# Replacements in a minibinder against a methylated-DNA--protein-cysteine methyltransferase

The starting design is a 71-residue minibinder that sets its N-terminal loop, a hairpin and its first helix against the methylated-DNA--protein-cysteine methyltransferase of Syntrophorhabdus sp. PtaB.Bin047, possibly one domain of that protein. All structures and outcomes here are computational predictions, not measured results.

Target sequence: MDLIEFAIFESWFGTISVVKRQGRIVRLDLSENDMYQEHRAVLKRFPDGVESDQSFKAVRTLLHRYLKGQPVDFRDVEIDISDLPAFTRMVLEELRKIPYGETRSYLDIARSAGCPSGGRAVGQAVKRNPIPIIVPCHRVIRHNGSLGGFGLGEKIKKRLLSLEGVKKTWSV

Starting design: MASARLVSVERKGDRYELEFRTALGRRKITRATRAELEEYLRFYRRLVQASRVPNPSPESTYRKLKEALQQ

The predicted pose of the binder on its target:
Amino acid sequence: MDLIEFAIFESWFGTISVVKRQGRIVRLDLSENDMYQEHRAVLKRFPDGVESDQSFKAVRTLLHRYLKGQPVDFRDVEIDISDLPAFTRMVLEELRKIPYGETRSYLDIARSAGCPSGGRAVGQAVKRNPIPIIVPCHRVIRHNGSLGGFGLGEKIKKRLLSLEGVKKTWSV
Amino acid sequence: MASARLVSVERKGDRYELEFRTALGRRKITRATRAELEEYLRFYRRLVQASRVPNPSPESTYRKLKEALQQ
């Protein structure tokens, strides 16, 4: 039986929930839910989850600093994406390499993942990212410079990129 | 600037409408039975009691929920 832990906290960007399985992060949500609604949503998805503040102090500190506009490197944060399909895992591992304040195209990621014509497949894999921010899917944009899709919505993607100093004008 | 904050609770017949202002500045209306409002109250009471540092948003939400249930 796996230990499932979670924490929920407020942020400037919305309510954050983070879920760990056996001490490794498996999910992060950033939503417009109030704290009670997010708590219910986490328990609906993880019925055996145990709320734990202590287990999340380090990642909360990193997320807090990041959302205040400080450069933070999340590559040392322990995650578990082993339940995802192999191609999705390869794509998400490449996303983790994108430095703060930089962007890549879907085709750039496809090349790095060994699938140079697979831009559409990369897009689907990026959309499946269960751990946004820590795995920086918001840093992947279209080759022409347009925003592209984002699991948490285009408004949040724009805010995260702006927070990192990415200076582009985005159409809605 | 916090997560969603409770602005008001209005009784509408045998239901309550909870108006939240979200972090993105949107209005969000949640409808609740009295039993669900009591769950909200218990949850926010726990948040306030567990905090080592006062946080005005959960405390304000708790007070509004408590006042609504006293009607």

The binder's N-terminus lies along target residues E10 to T15. Its hairpin meets target E32, N33 and D34, and its first helix rests on target M35, Y36 and H39. Each round changes three binder residues in the parent sequence, the best design so far.

## Round 1: S3Y, T22N, Y40V

Binder S3 hydrogen-bonds to the target's S11 to T15 stretch, T22 to target E32, and Y40 to target D34. With all three replaced, the design ranks far lower and has no reliable pose. Each change removes or relocates a bonding hydroxyl, so any could be responsible.

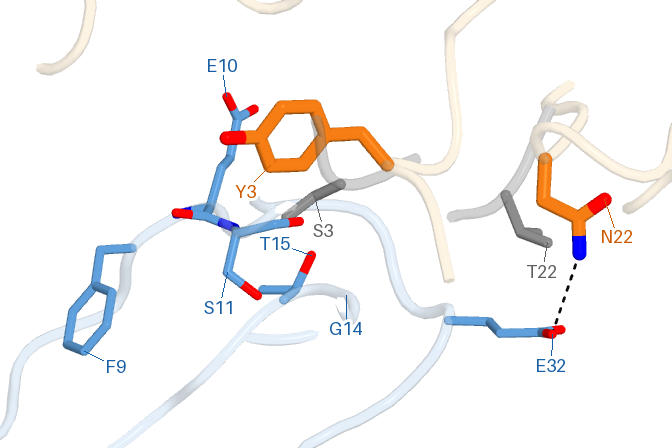
S3Y and T22N near target E10, T15 and E32, with old side chains gray, new ones orange and target residues blue. Each close-up shows one of several predicted models, with close polar atoms joined by dashes; the text counts only contacts that most of the models share.

## Round 2: M1L, A2Q, Y40F

Binder M1 lies against target W12, A2 grazes target E10 and S11, and Y40 touches target D34 and Y36. The predicted effect is strongly negative, and the model cannot place the binder with confidence. Phenylalanine keeps the ring but lacks the hydroxyl for D34, a plausible cause, though the terminal changes may contribute.

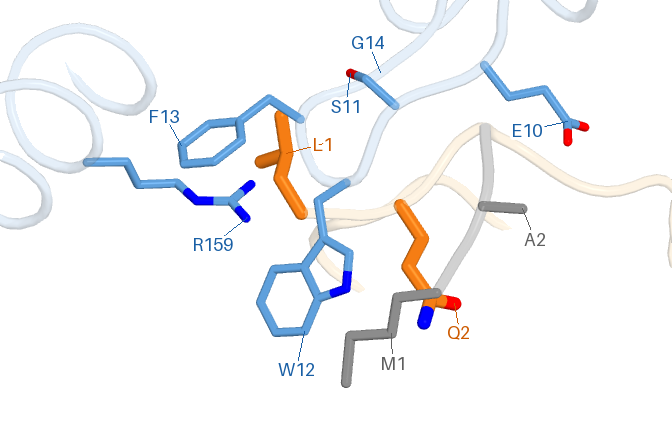
M1L and A2Q beside target E10, S11 and W12.

## Round 3: L24M, E39Y, Y40D

At the hairpin's tip, binder L24 contacts target E32, K155 and R159. In the first helix, E39 bonds to target Y36 and Y40 to target D34. This variant is a much poorer predicted binder, without a dependable pose. Aspartate at 40 would put a negative charge near D34, which may repel it.

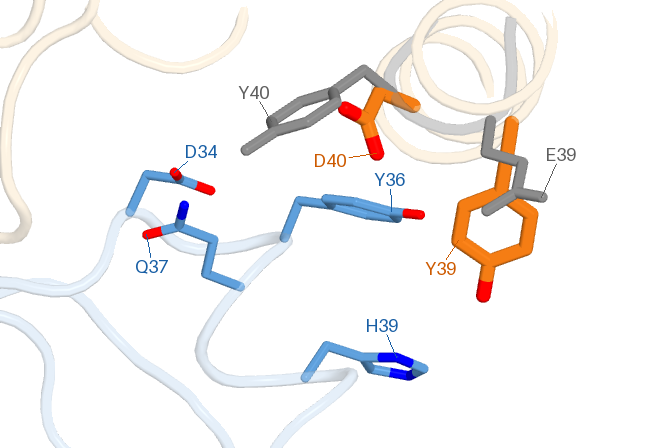
Y40D and E39Y with target D34, Y36, Q37 and H39.

## Round 4: R26E, L47I, P58A

Binder R26 forms a salt bridge with target E32, L47 rests on target M35, and P58 brushes target E10. By the model, the variant is far less likely to bind. I47 still meets M35, but E26 and A58 make no lasting contact, the pose shifts, and binder S3 loses bonds to the target backbone. Reversing the charge opposite E32 is the likeliest cause.

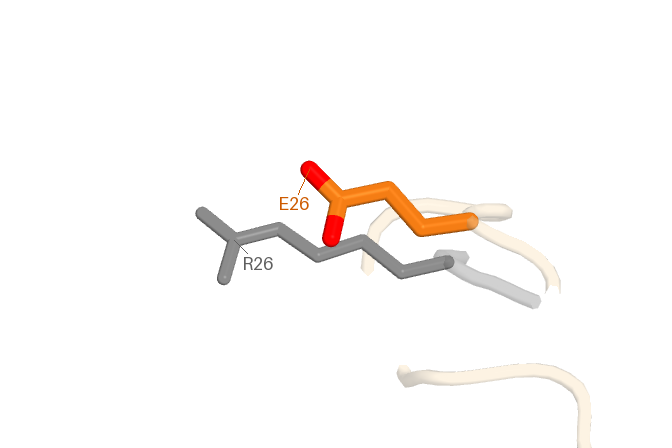
R26E, with no target residue near enough to draw.

## Round 5: K28L, E39A, R46H

Binder K28 hydrogen-bonds to target N33, E39 bonds to target Y36, and R46 pairs with target E51. The design ranks much lower. L28 and H46 lose steady contact, and A39 hardly reaches Y36. Long, charged side chains apparently span gaps that these shorter ones cannot.

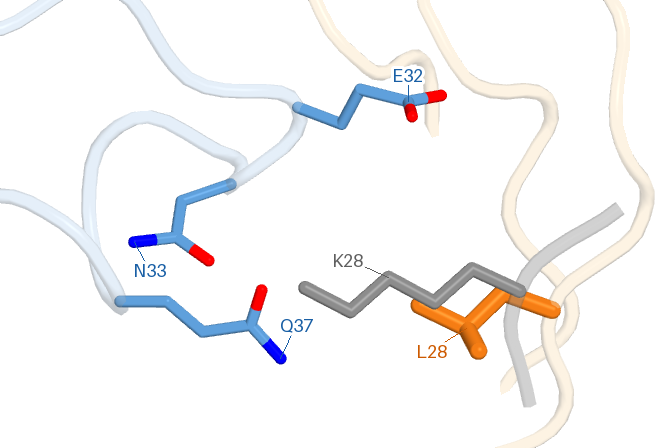
K28L near target E32, N33 and Q37.

## Round 6: A4K, A23Q, T30L

Binder A4 sits against target D34, A23 against target F13, and T30 just reaches target Q37. The result is a poorer predicted binder. K4 makes a backbone hydrogen bond with target E32, Q23 leaves F13 and skims target R159, and L30 still only grazes Q37. Binder M1 moves from target W12 to G14, E32 and I156, suggesting that the larger side chains displace the terminus.

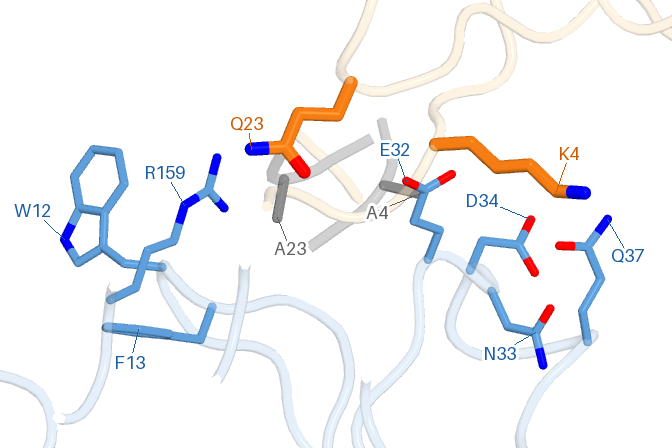
A4K and A23Q among target F13, E32, D34 and R159.

## Round 7: A23G, Y44M, N55S

Binder A23 touches target F13, Y44 bonds to the backbone of target M35, and N55 bonds to target E10. The predicted effect is negative. All three new residues make only glancing contact, and the pose shifts. Methionine has no hydroxyl to offer and serine is shorter than asparagine, which probably explains the lost bonds.

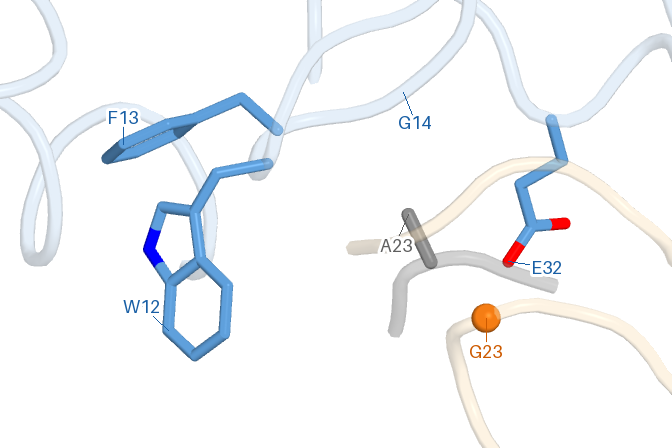
A23G with target W12, F13, G14 and E32.

## Round 8: V7R, E19R, E39D

Binder V7 and E19, both in strands, have no steady target contact, while E39 bonds to and leans on target Y36. The variant ranks about level with the parent sequence, which is retained. Neither arginine engages the target, and D39 touches Y36 without the hydrogen bond. That bond appears dispensable, so its loss alone is unlikely to explain round 5.

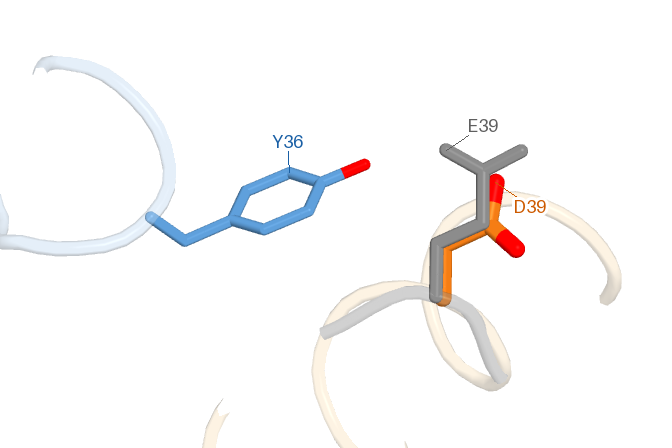
E39D beside target Y36.

## Round 9: L24F, K28F, L47Q

Binder L24 contacts target E32, K155 and R159, K28 bonds to target N33, and L47 lies on target M35. Modelled binding becomes far less likely, and no trustworthy pose emerges. Added bulk in the hairpin, a lost hydrogen-bond donor and a polar group against methionine are all possible causes.

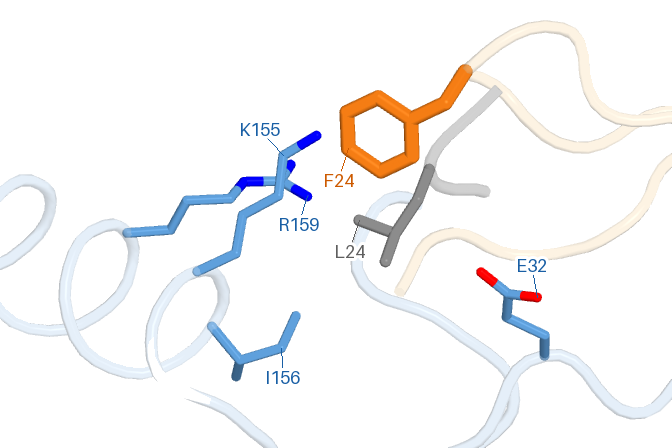
L24F near target E32, K155, I156 and R159.

## Round 10: M1S, L24R, Y44I

Binder M1 touches target W12, L24 lies by target K155 and R159, and Y44 bonds to the target's M35 backbone. The predicted effect is again strongly negative, with the placement uncertain. Isoleucine cannot make the tyrosine's bond. Arginine at 24 would face positive charges, although uncharged replacements there fare no better, so shape may also matter.

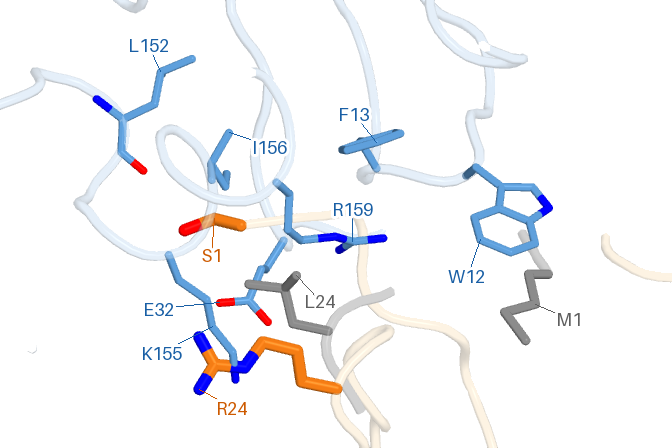
M1S and L24R with target W12, K155 and R159.

## Round 11: A23S, Y40Q, R46E

Binder A23 meets target F13, Y40 bonds to target D34, and R46 pairs with target E51. This design ranks far lower. The pose shifts, S23 only brushes target W12, Q40 keeps target Y36 but loses D34, and E46 touches nothing steadily. Losing partners for two target acids probably outweighs the new contacts that binder M1 and A4 make.

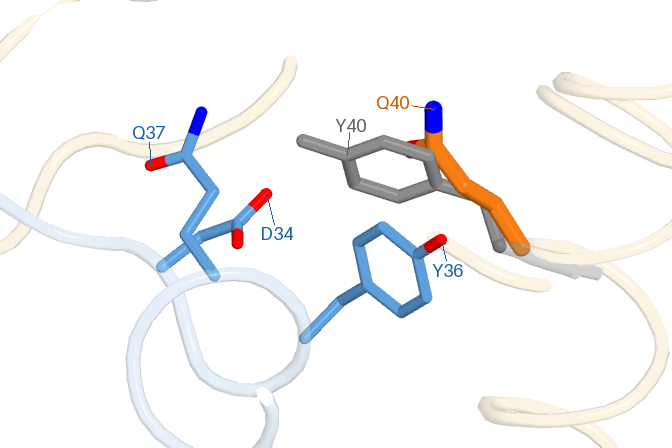
Y40Q with target D34, Y36 and Q37.

## Round 12: M1D, F20W, P58H

Binder M1 rests on target W12, F20 in the second strand on target D34, and P58 in the second helix barely reaches target E10. The variant is a much better predicted binder and becomes the parent sequence.

H58 hydrogen-bonds to E10, W20 keeps the D34 contact, and D1 merely grazes E10. Binder S3 trades its bonds to the target's S11 and G14 backbone for bonds to E10. Supplying this carboxylate with donors is a plausible source of the gain, but no single replacement can be credited.

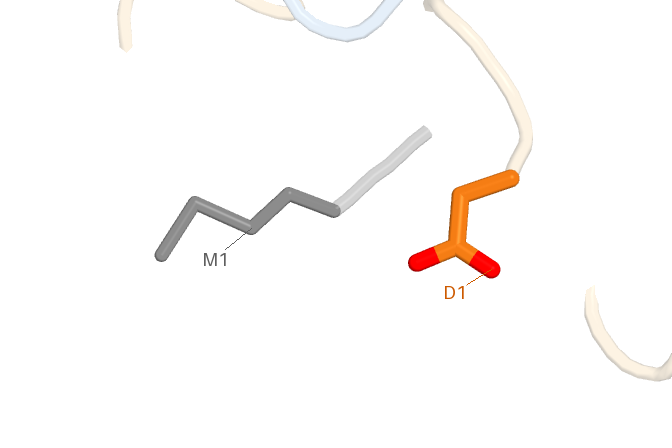
M1D, with no target residue close enough to be shown.

## Round 13: R26W, E39D, H58A

Binder R26 pairs with target E32, E39 bonds to target Y36, and H58 bonds to target E10. Against the new parent sequence, the predicted effect is strongly negative. W26 and D39 keep contact but lose their polar bonds, A58 disengages, and binder S3 loses its backbone bond to E10. Since E39D is tolerated in round 8, the losses at E32 and E10 are the likelier causes.

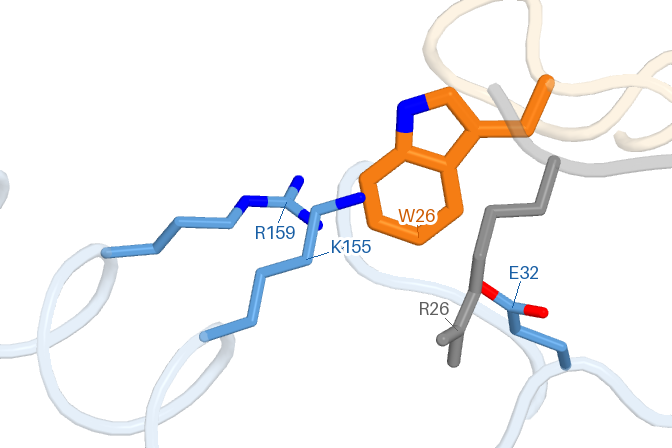
R26W near target E32, K155 and R159.

## Round 14: A23Y, R26S, Y40L

Binder A23 touches target F13, R26 pairs with target E32, and Y40 bonds to target D34. The model finds this variant much less likely to bind. Y23 packs broadly and bonds to target E10 and T15, but binder S3 loses contacts there. S26 scarcely reaches E32, and L40 keeps only target Y36. The tyrosine's new contacts seem unable to offset these losses.

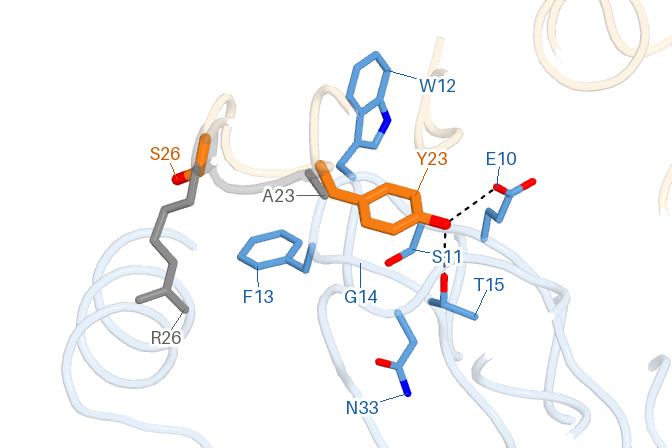
A23Y and R26S with target residues E10 to T15 and N33.

## Round 15: S3L, W20N, T22Y

Binder S3 bonds to target E10 and T15, W20 lies on target D34, and T22 bonds to target E32. The design ranks well below the parent sequence. L3 and Y22 still touch the target but make no hydrogen bonds, N20 leaves D34, and binder K28 loses target N33. Small hydroxyl side chains probably fit positions 3 and 22 better than bulky ones.

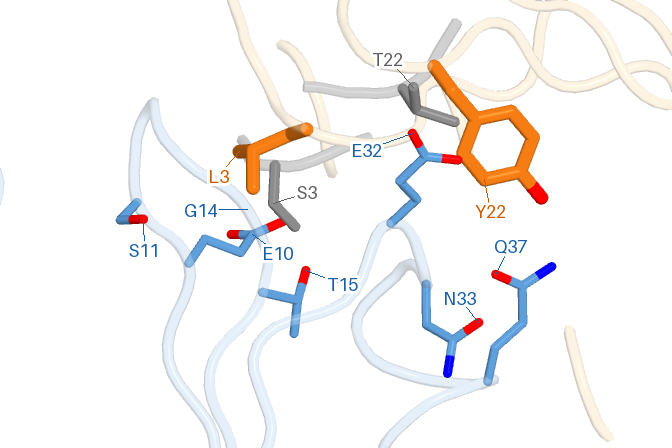
S3L and T22Y near target E10, T15 and E32.

## Round 16: A2P, A4S, E67A

Binder A2 grazes target E10, A4 sits on target D34, and E67 has no steady target contact. The predicted effect is positive, and this variant becomes the parent sequence.

P2 lies against target E10, S11 and W12. S4 keeps D34 and makes a backbone bond to E10, while binder S3 loses its own, and binder L24 gains target F13. A67 stays off the interface. Proline may stiffen the terminus in a useful shape, though the replacements are not tested separately.

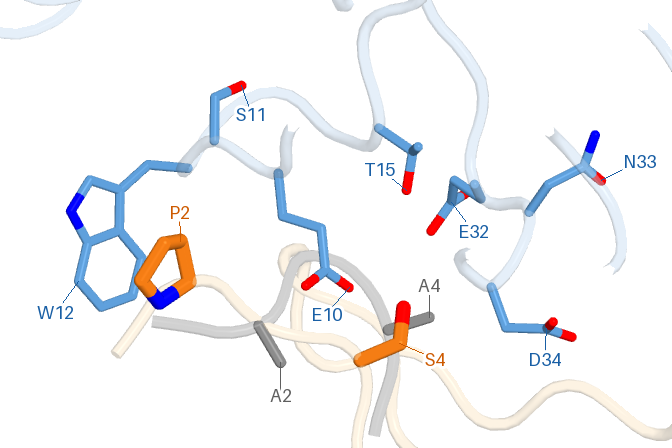
A4S and A2P with target E10, S11, W12 and D34.

## Round 17: S3N, L24R, Y40F

Binder S3 bonds to target E10, L24 contacts target F13 and E32, and Y40 bonds to target D34 and Q37. The outcome is a far poorer predicted binder that the model cannot confidently position. Removing the tyrosine's hydroxyl and placing a charge against F13 could both contribute, as could the larger residue at 3.

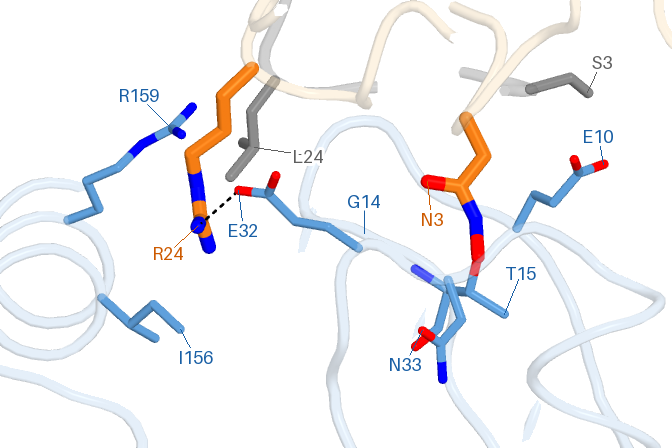
L24R and S3N near target E10, T15, E32 and R159.

## What the predictions favor

The best design comes from round 16 and carries M1D, A2P, A4S, F20W, P58H and E67A. It ranks far above the start, with a confidently predicted interface.

Final design: DPSSRLVSVERKGDRYELEWRTALGRRKITRATRAELEEYLRFYRRLVQASRVPNPSHESTYRKLKAALQQ

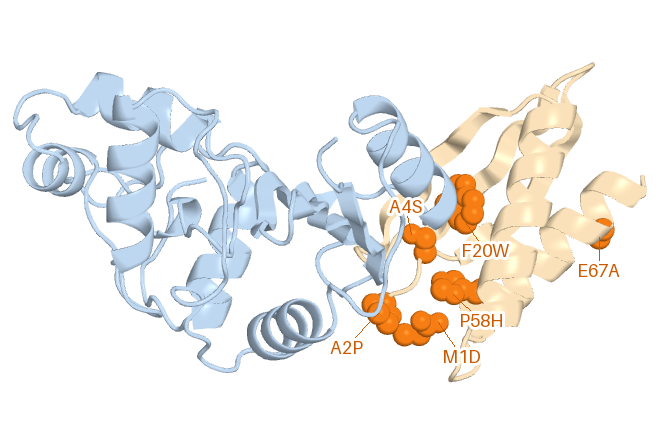
The final complex, with the target pale blue, the binder pale orange and side chains that differ from the start as orange spheres.

The predictions favor hydrogen-bond donors facing the target's acids. Target E10 takes binder S3, H58 and the backbone of S4. Target E32 takes the hydroxyl of T22 and the positive charge of R26, with K28 bonding to its backbone and to N33. Target D34 takes the hydroxyl of Y40 and the ring of W20. Every variant that replaces binder S3, L24, R26 or Y40 ranks far lower, though always alongside other changes.

Around these bonds, the model favors nonpolar packing: binder P2 by target W12, L24 on F13, and F43 and L47 on M35, with Y44 bonding to that methionine's backbone. Binder positions 7, 19 and 67 appear tolerant, and 39 accepts a shorter acid. The changes to avoid are acids at binder positions 26, 40 and 46, bulky groups at 3, 22 and 23, and swaps that keep a contact but drop its polar bond to target E10, E32 or D34.